Binder variants against an alphaproteobacterial DUF6894 protein

The target was a DUF6894 domain-containing protein from Alphaproteobacteria.

Target sequence: MPLYYFHLRDGIDVLLDPEGRELDSHEAIVTATLVEARGLLGAEVRTGQLDLDQMIDVEDEAGAVVHRLRFADALTIVWPTPQPG

Starting minibinder sequence: KENYIRYFPNLGIEITTRNLHIVLKAFLRKAKESGLESSDLDMYYFEKYDEDDDNVYLLAELIFKSGDIVIAYFKIDKETGDLDVFDVKFFRNQ

Folding the sequences together gives this model.
């Protein structure tokens, strides 16, 4: 099955996926990307910071980007309603 | 594009791509707070220093071309594979 690489973009830094994953459909790629982004966000929350200015680029073996997910599109933030003071 | 030496001695536990990204991101962000850039990174390595029934405890040391060093301490849950970075220290080269 084809290999796809889930690279993390954190601002100007690009952290490569040295391993890759075998996936057999675009739907599988989209699902895996969402799971990965949410896994990274979950870990980041424990540090007291949640930086949504990150993204995952999924590349095929030829280096073509076949899917991209912004972390801001991987979750929804529900803010508190302002309270009368 | 930017090449820096990765060094993974035999740790007795696998470092997943997600866990690698978690650790490296924490390091590079800490380094940036101290005025270092990812392009200044010379090498990094991981070292296991403890283990209990539930976790493997590791440190990662990032060595910059200036001689500055960032050390992060993290643990990996043996059952889930989840990684937690619980301390990051910066040492400026004199």
């Amino acid at each position: 099955m084809p290999l796809y690489y889930f690279h993390l973009r954190d601002g100007i830094d690009v952290l490569l996926d040295p391993e890759g994953r075998e996936l057999d459909s675009h739907e599988a790629i989209v699902t895996a990307t969402l799971v990965e982004a949410r896994g990274l966000l979950g870990a980041e929350v424990r540090t007291g910071q949640l930086d949504l200015d990150q993204m995952i680029d999924v590349e095929d073996e030829a280096g073509a980007v076949v899917h991209r997910l912004r972390f801001a599109d991987a979750l929804t933030i529900v803010w508190p309603t302002p309270q009368p003071g | 594009k930017e090449n820096y030496i990765r060094y993974f001695p035999n740790l007795g536990i696998e470092i997943t791509t997600r866990n690698l990204h978690i650790v490296l991101k924490a390091f590079l962000r800490k380094a940036k707070e101290s005025g270092l850039e990812s392009s200044d990174l010379d090498m990094y390595y991981f070292e296991k220093y403890d283990e209990d029934d539930d976790n493997v405890y590791l440190l990662a040391e990032l060595i910059f071309k200036s001689g500055d060093i960032v050390i992060a301490y993290f643990k990996i849950d043996k059952e889930t594979g989840d990684l937690d970075v619980f301390d990051v220290k910066f040492f400026r080269n004199q």

All structures and binding outcomes here were predicted by computer, and none was measured.

1. The mutation I22F enlarged a residue in the binder's first helix that rested against target Ala43. It was predicted to destabilize the complex severely, and the starting design remained the template. No reliable binding arrangement emerged, possibly because a rigid ring could not fit the space isoleucine had filled.

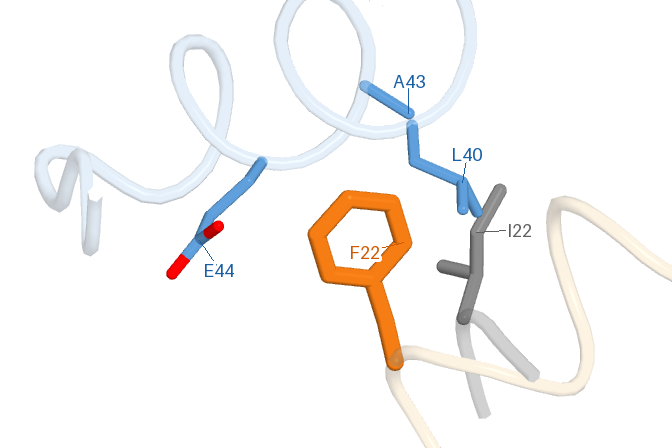
I22F near target Leu40, Ala43 and Glu44, with the old side chain gray, the new one orange and target residues blue. Here and below, any dashes link polar atoms that lie close in one sampled model; some don't hold up in repeat predictions, and the text doesn't count them.

2. R6V replaced an arginine in the binder's first strand that only grazed target Leu16 and Pro18. The modelled interaction became far weaker. The binder could not be placed with confidence, a loss that such slight contacts did not explain.

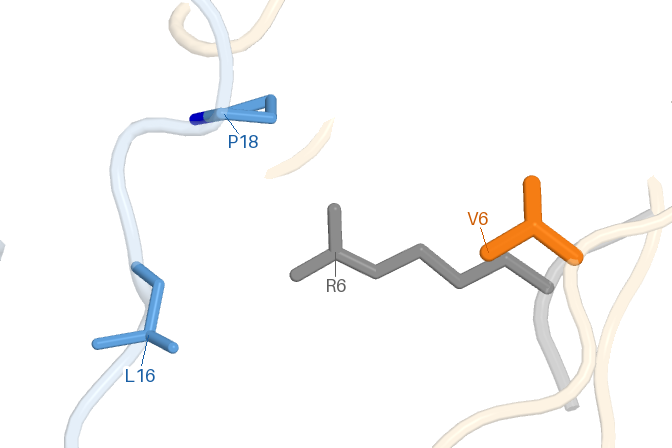
R6V laid onto the earlier design's pose, beside target Leu16 and Pro18.

3. K32R exchanged a helix lysine that formed a salt bridge with target Asp13. It was predicted to strengthen binding and entered the template. Arg32 bridged to both Asp10 and Asp13 of the target and hydrogen-bonded to the Asp10 backbone, probably because its broad guanidinium group could serve several acceptors at once. Elsewhere, binder Tyr4, Leu28 and Glu37 gained contacts, while Ser38 lost a hydrogen bond.

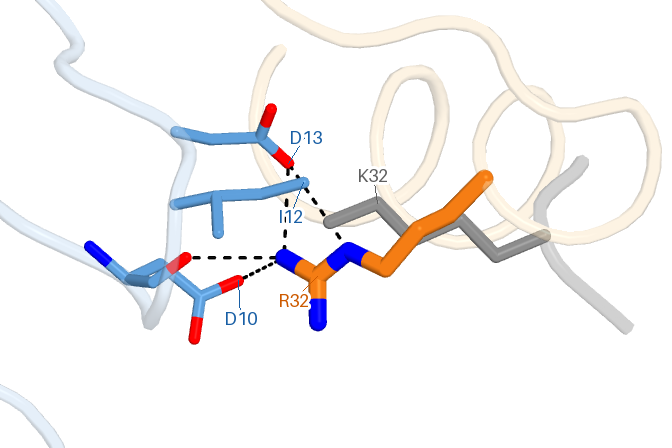
K32R with target Asp10, Ile12 and Asp13.

4. K1D reversed the charge of the binder's first side chain, which had paired with target Glu59. The mutation was predicted to be neutral and was not kept. Asp1 found no lasting partner, suggesting that the salt bridge had contributed little, as is common at mobile chain ends.

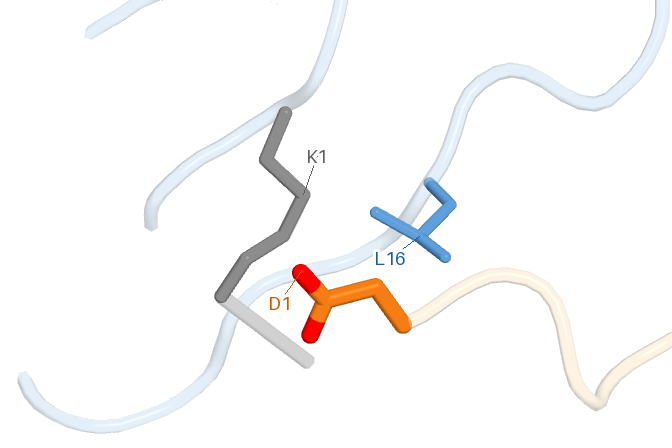
K1D near target Leu16, with the old binder laid onto the new pose.

5. L28H put a polar ring in place of a helix leucine lying against target Asp13 and Leu15. It was predicted to weaken binding. His28 touched the same residues, but binder Arg32, Glu37 and Ser38 each lost a contact. Histidine probably suited the nonpolar Leu15 surface less well and unsettled its neighbours.

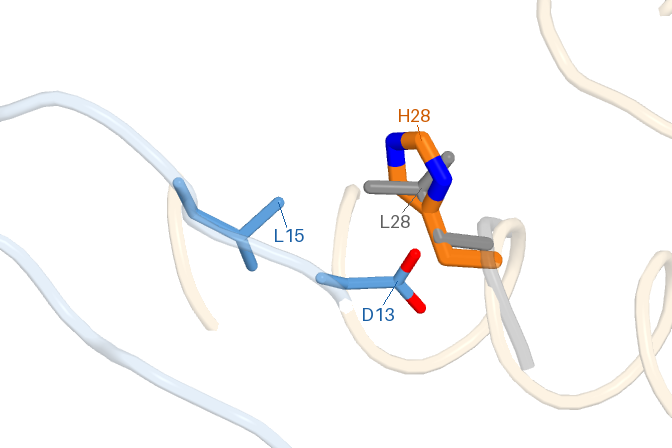
L28H with target Asp13 and Leu15.

6. R6Y placed an aromatic side chain where the template's arginine leaned on target Pro18. The modelled interaction weakened. Tyr6 made no persistent contact, and although binder Ser38 gained a hydrogen bond, Tyr4 lost its hold on target Leu16 and Lys1 lost its salt bridge. The ring may have shifted the binder's N-terminal segment.

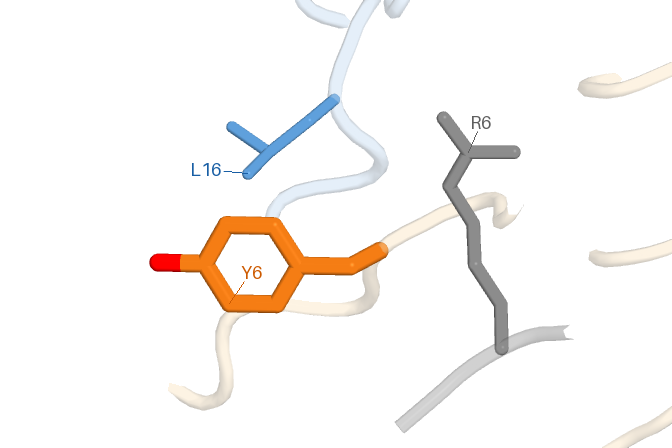
R6Y near target Leu16, with the old binder laid onto the new pose.

7. Y4K replaced a loop tyrosine that lay against target Leu16 and hydrogen-bonded to its backbone. This was predicted to be deleterious. Lys4 still touched Leu16 but lacked the hydrogen bond. Binder Asn3 formed backbone bonds with target Ile12 and Val14, while binder Lys1, Arg6 and Leu28 lost contacts, suggesting a rearrangement that did not make up for the tyrosine.

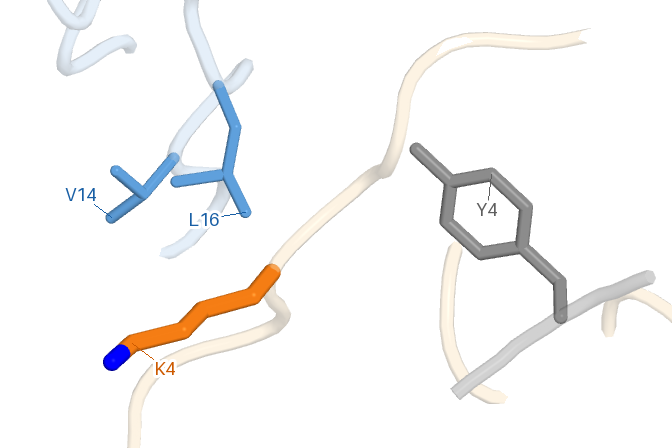
Y4K near target Val14 and Leu16, with the old binder laid onto the new pose.

8. This round combined K1D with S38K. Binder Lys1 had paired with target Glu59, while the loop serine sat against target Asp13 and hydrogen-bonded to it and to the Val14 backbone. The pair was predicted to destabilize the complex greatly, and no dependable pose was found. Since K1D alone had been neutral, the likelier cause was a long lysine crowding the serine's close contacts.

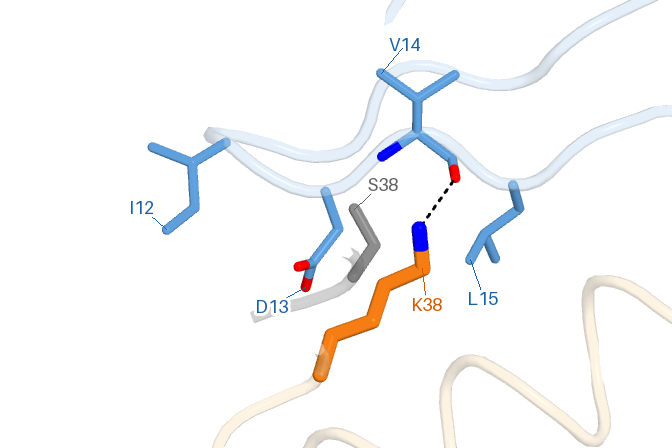
S38K with target Ile12, Asp13, Val14 and Leu15.

9. R6P substituted proline for the strand arginine that contacted target Pro18. It was predicted to stabilize the complex and was carried forward. Pro6 kept that contact, and binder Ser38 gained packing against target Val14. As valine and tyrosine had both done harm, the benefit plausibly came from proline's constrained backbone and compact ring rather than from removing the charge.

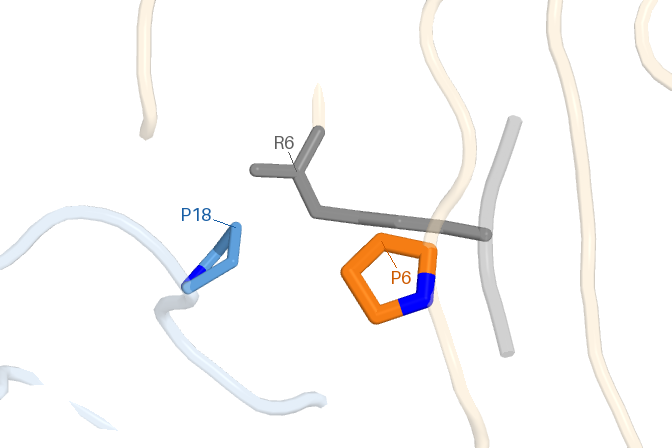
R6P with target Pro18.

10. T17K lengthened a helix residue that touched target Asp17 and hydrogen-bonded to it. Binding was predicted to weaken sharply. The binder had no convincing placement despite the complementary charge, so the site may have needed a short hydrogen-bonding side chain.

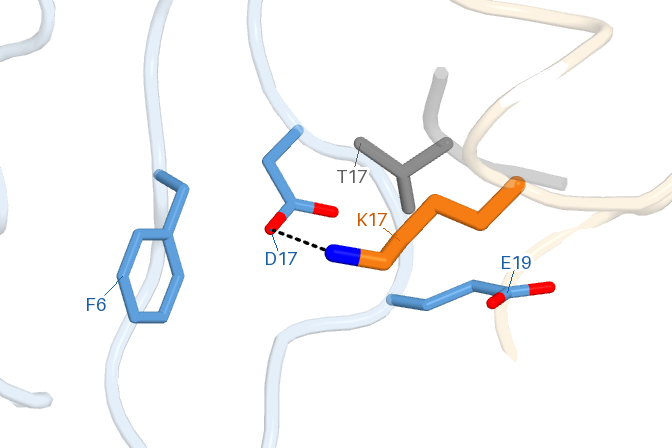
T17K with target Phe6, Asp17 and Glu19.

11. Y4L removed the tyrosine that now bonded to the backbones of target Val14 and Leu16 while resting on Leu16. The mutation was predicted to be strongly deleterious. Leu4 merely brushed Leu16, and binder Glu2 and Ser38 lost packing, though Asn3 and Ile22 gained some. Hydrophobicity alone apparently could not replace tyrosine's reach and hydrogen bonding.

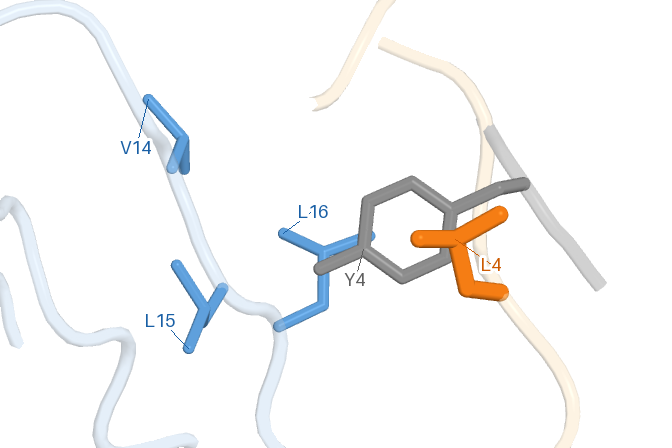
Y4L with target Val14, Leu15 and Leu16.

12. R32G removed the binder side chain that bridged target Asp10 and Asp13. The modelled interaction became much weaker, with no trustworthy pose. Losing those salt bridges was the likely reason, perhaps compounded by glycine loosening the helix.

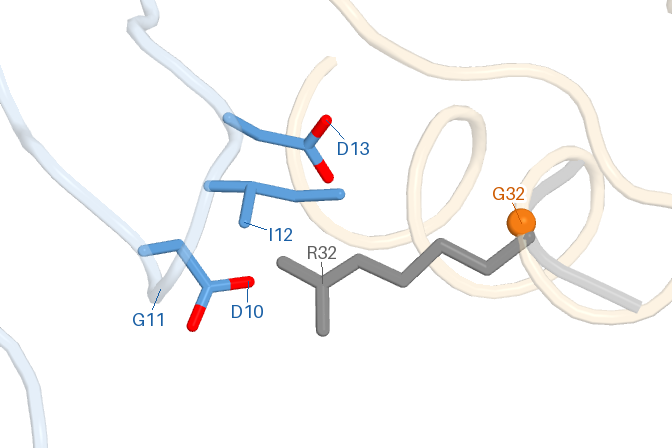
R32G laid onto the earlier design's pose, beside target Asp10, Gly11, Ile12 and Asp13.

13. Y4R and H21R came together. Binder Tyr4 had held target Val14 and Leu16, while the helix histidine nestled against target His7, Leu8 and Leu15 and bonded to the Leu15 and Leu16 backbones. The combination was predicted to destabilize the complex severely and left its arrangement uncertain. Long, charged arginines probably suited these largely nonpolar contacts poorly, but their separate effects were unknown.

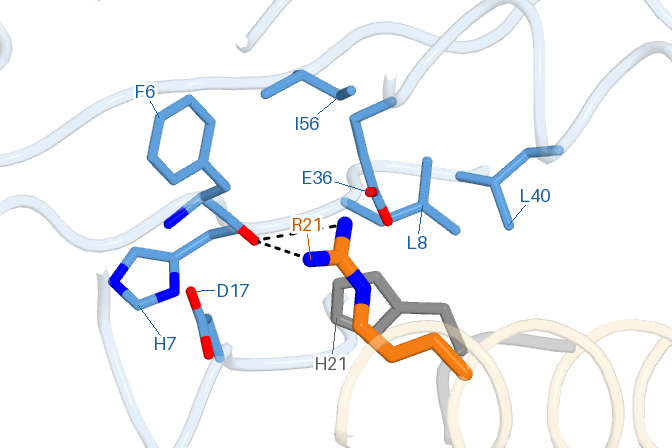
H21R with surrounding target residues, including His7, Leu8, Asp17 and Leu40.

14. R18Q was paired with Y44I. Binder Arg18 had lain along target helix residues Glu36, Gly39 and Leu40, forming a salt bridge with Glu36, while Tyr44 in the binder's second strand scarcely reached target Pro18. Predicted binding weakened greatly. Gln18 preserved the packing but offered only a hydrogen bond to Glu36, and Ile44 had no stable target contact. The lost charge pair, a disturbed binder strand or both could have been responsible.

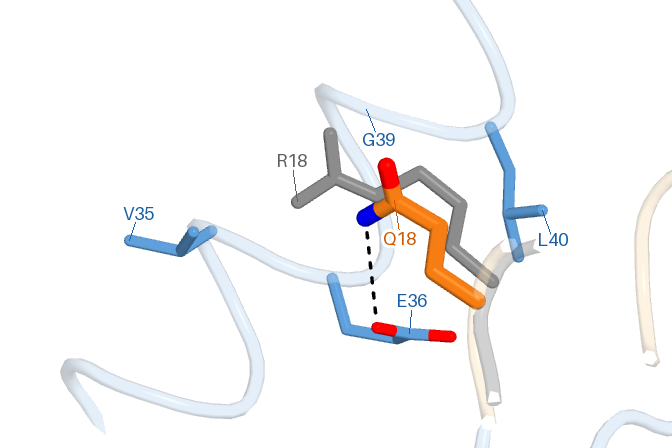
R18Q with target Val35, Glu36, Gly39 and Leu40.

15. F27G and E37T changed a helix phenylalanine with no lasting target contact and a loop glutamate touching target Ile12. Together they were predicted to be highly beneficial, and both joined the template. Gly27 remained out of contact and Thr37 still touched Ile12, so the contacts did not explain the gain. Removing a negative charge near target Asp13 or letting the helix settle differently might have helped, but neither mutation was tested alone.

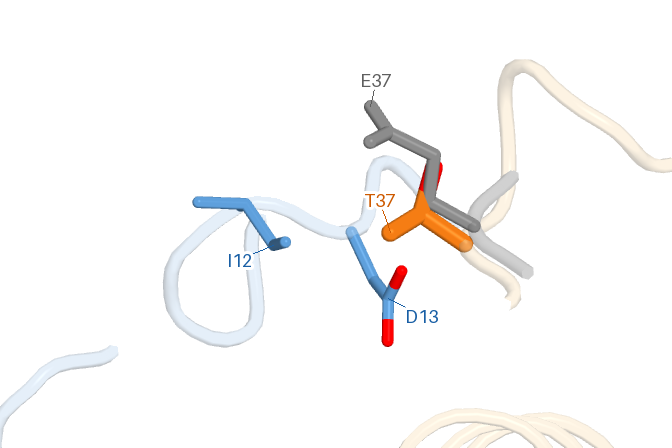
E37T with target Ile12 and Asp13.

16. L28R introduced a positive charge where leucine covered target Asp13 and Leu15. The modelled interaction grew far weaker. Arg28 kept both contacts and added a salt bridge to Asp13, but binder Asp40 came close to that same negative charge, and binder Glu2, Tyr4 and Lys25 lost contacts. Accommodating arginine seemingly cost more than its bridge returned.

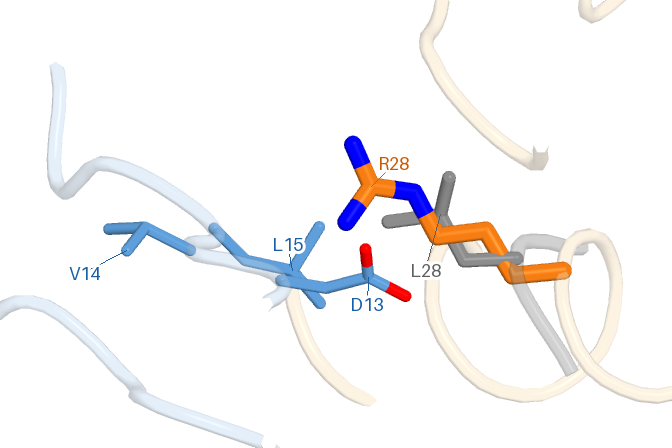
L28R with target Asp13, Val14 and Leu15.

17. Y4I put a branched aliphatic residue in place of the tyrosine bonded to the target's Val14 and Leu16 backbones. It was predicted to destabilize the complex. Ile4 made no sustained contact, and binder Glu2 and Ser38 lost their packing against Val14. This again suggested that tyrosine helped anchor the loop.

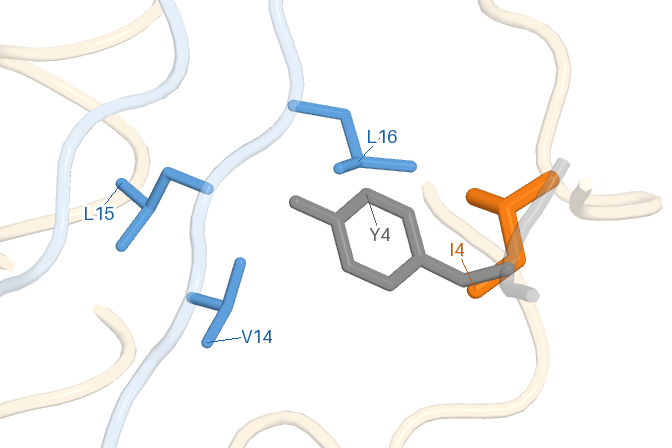
Y4I with target Val14, Leu15 and Leu16.

18. E14R was combined with L28R. The binder's loop glutamate had no regular target partner, while the leucine rested on target Asp13 and Leu15. The pair was predicted to be strongly deleterious. Arg14 formed a salt bridge with target Glu19 and Arg28 with Asp13, but binder Asp40 again approached Asp13, and binder Lys25 and Arg29 lost their contacts with target Asp10. L28R probably drove the loss, as it had been damaging alone.

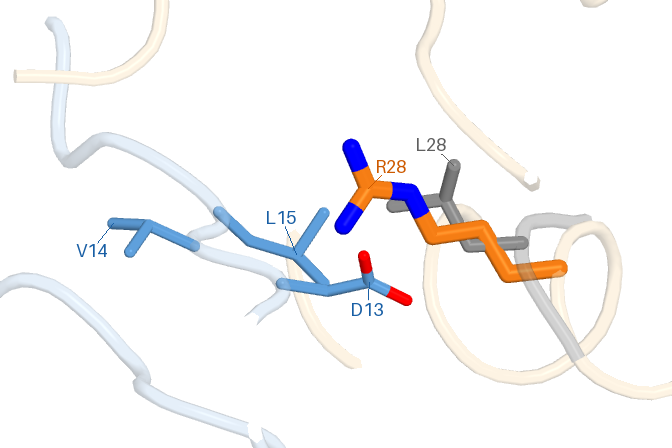
L28R in the double mutant, with target Asp13, Val14 and Leu15.

The best design was the template from round 15, carrying R6P, F27G, K32R and E37T. It was predicted to bind far more strongly than the starting design, with a confidently modelled interface.

Final sequence: KENYIPYFPNLGIEITTRNLHIVLKAGLRKARESGLTSSDLDMYYFEKYDEDDDNVYLLAELIFKSGDIVIAYFKIDKETGDLDVFDVKFFRNQ

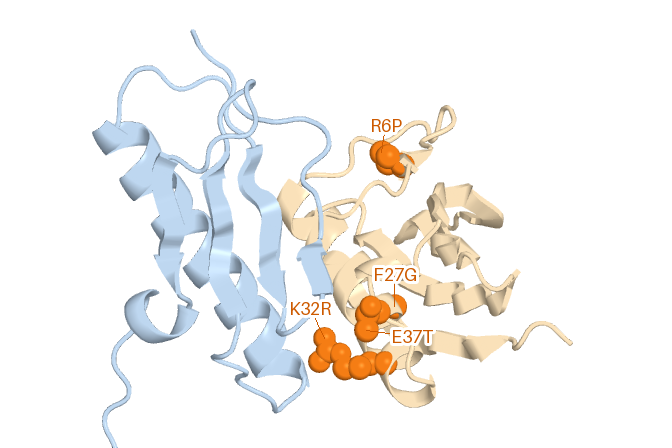
The final complex, with the target pale blue, the binder pale orange and side chains that differ from the start as orange spheres.

Overall, the predictions favored a binder helix that matched the target's acidic residues with positive charges and its exposed nonpolar residues with uncharged packing. Arginine was the best residue tried at binder position 32, opposite target Asp10 and Asp13. Binder Arg18 paired with target Glu36, and binder Lys25 and Arg29 with target Glu44, though none of these was tested alone. The binder's Thr17, Ile22 and Leu28 were preferred to bulkier or more polar replacements, and its His21 joined packing on target Leu15 with backbone hydrogen bonds.

Outside the helix, the predictions favored tyrosine at binder position 4 for bonding to the target backbone, proline at 6 against target Pro18, and probably a small serine at 38. Gly27 and Thr37 were supported only as a pair, and the charge at position 1 appeared dispensable. The changes to avoid were extra bulk at close contacts, loss of Tyr4 or Arg32, and long positive side chains at 17, 28 or probably 38, even with a target aspartate within reach.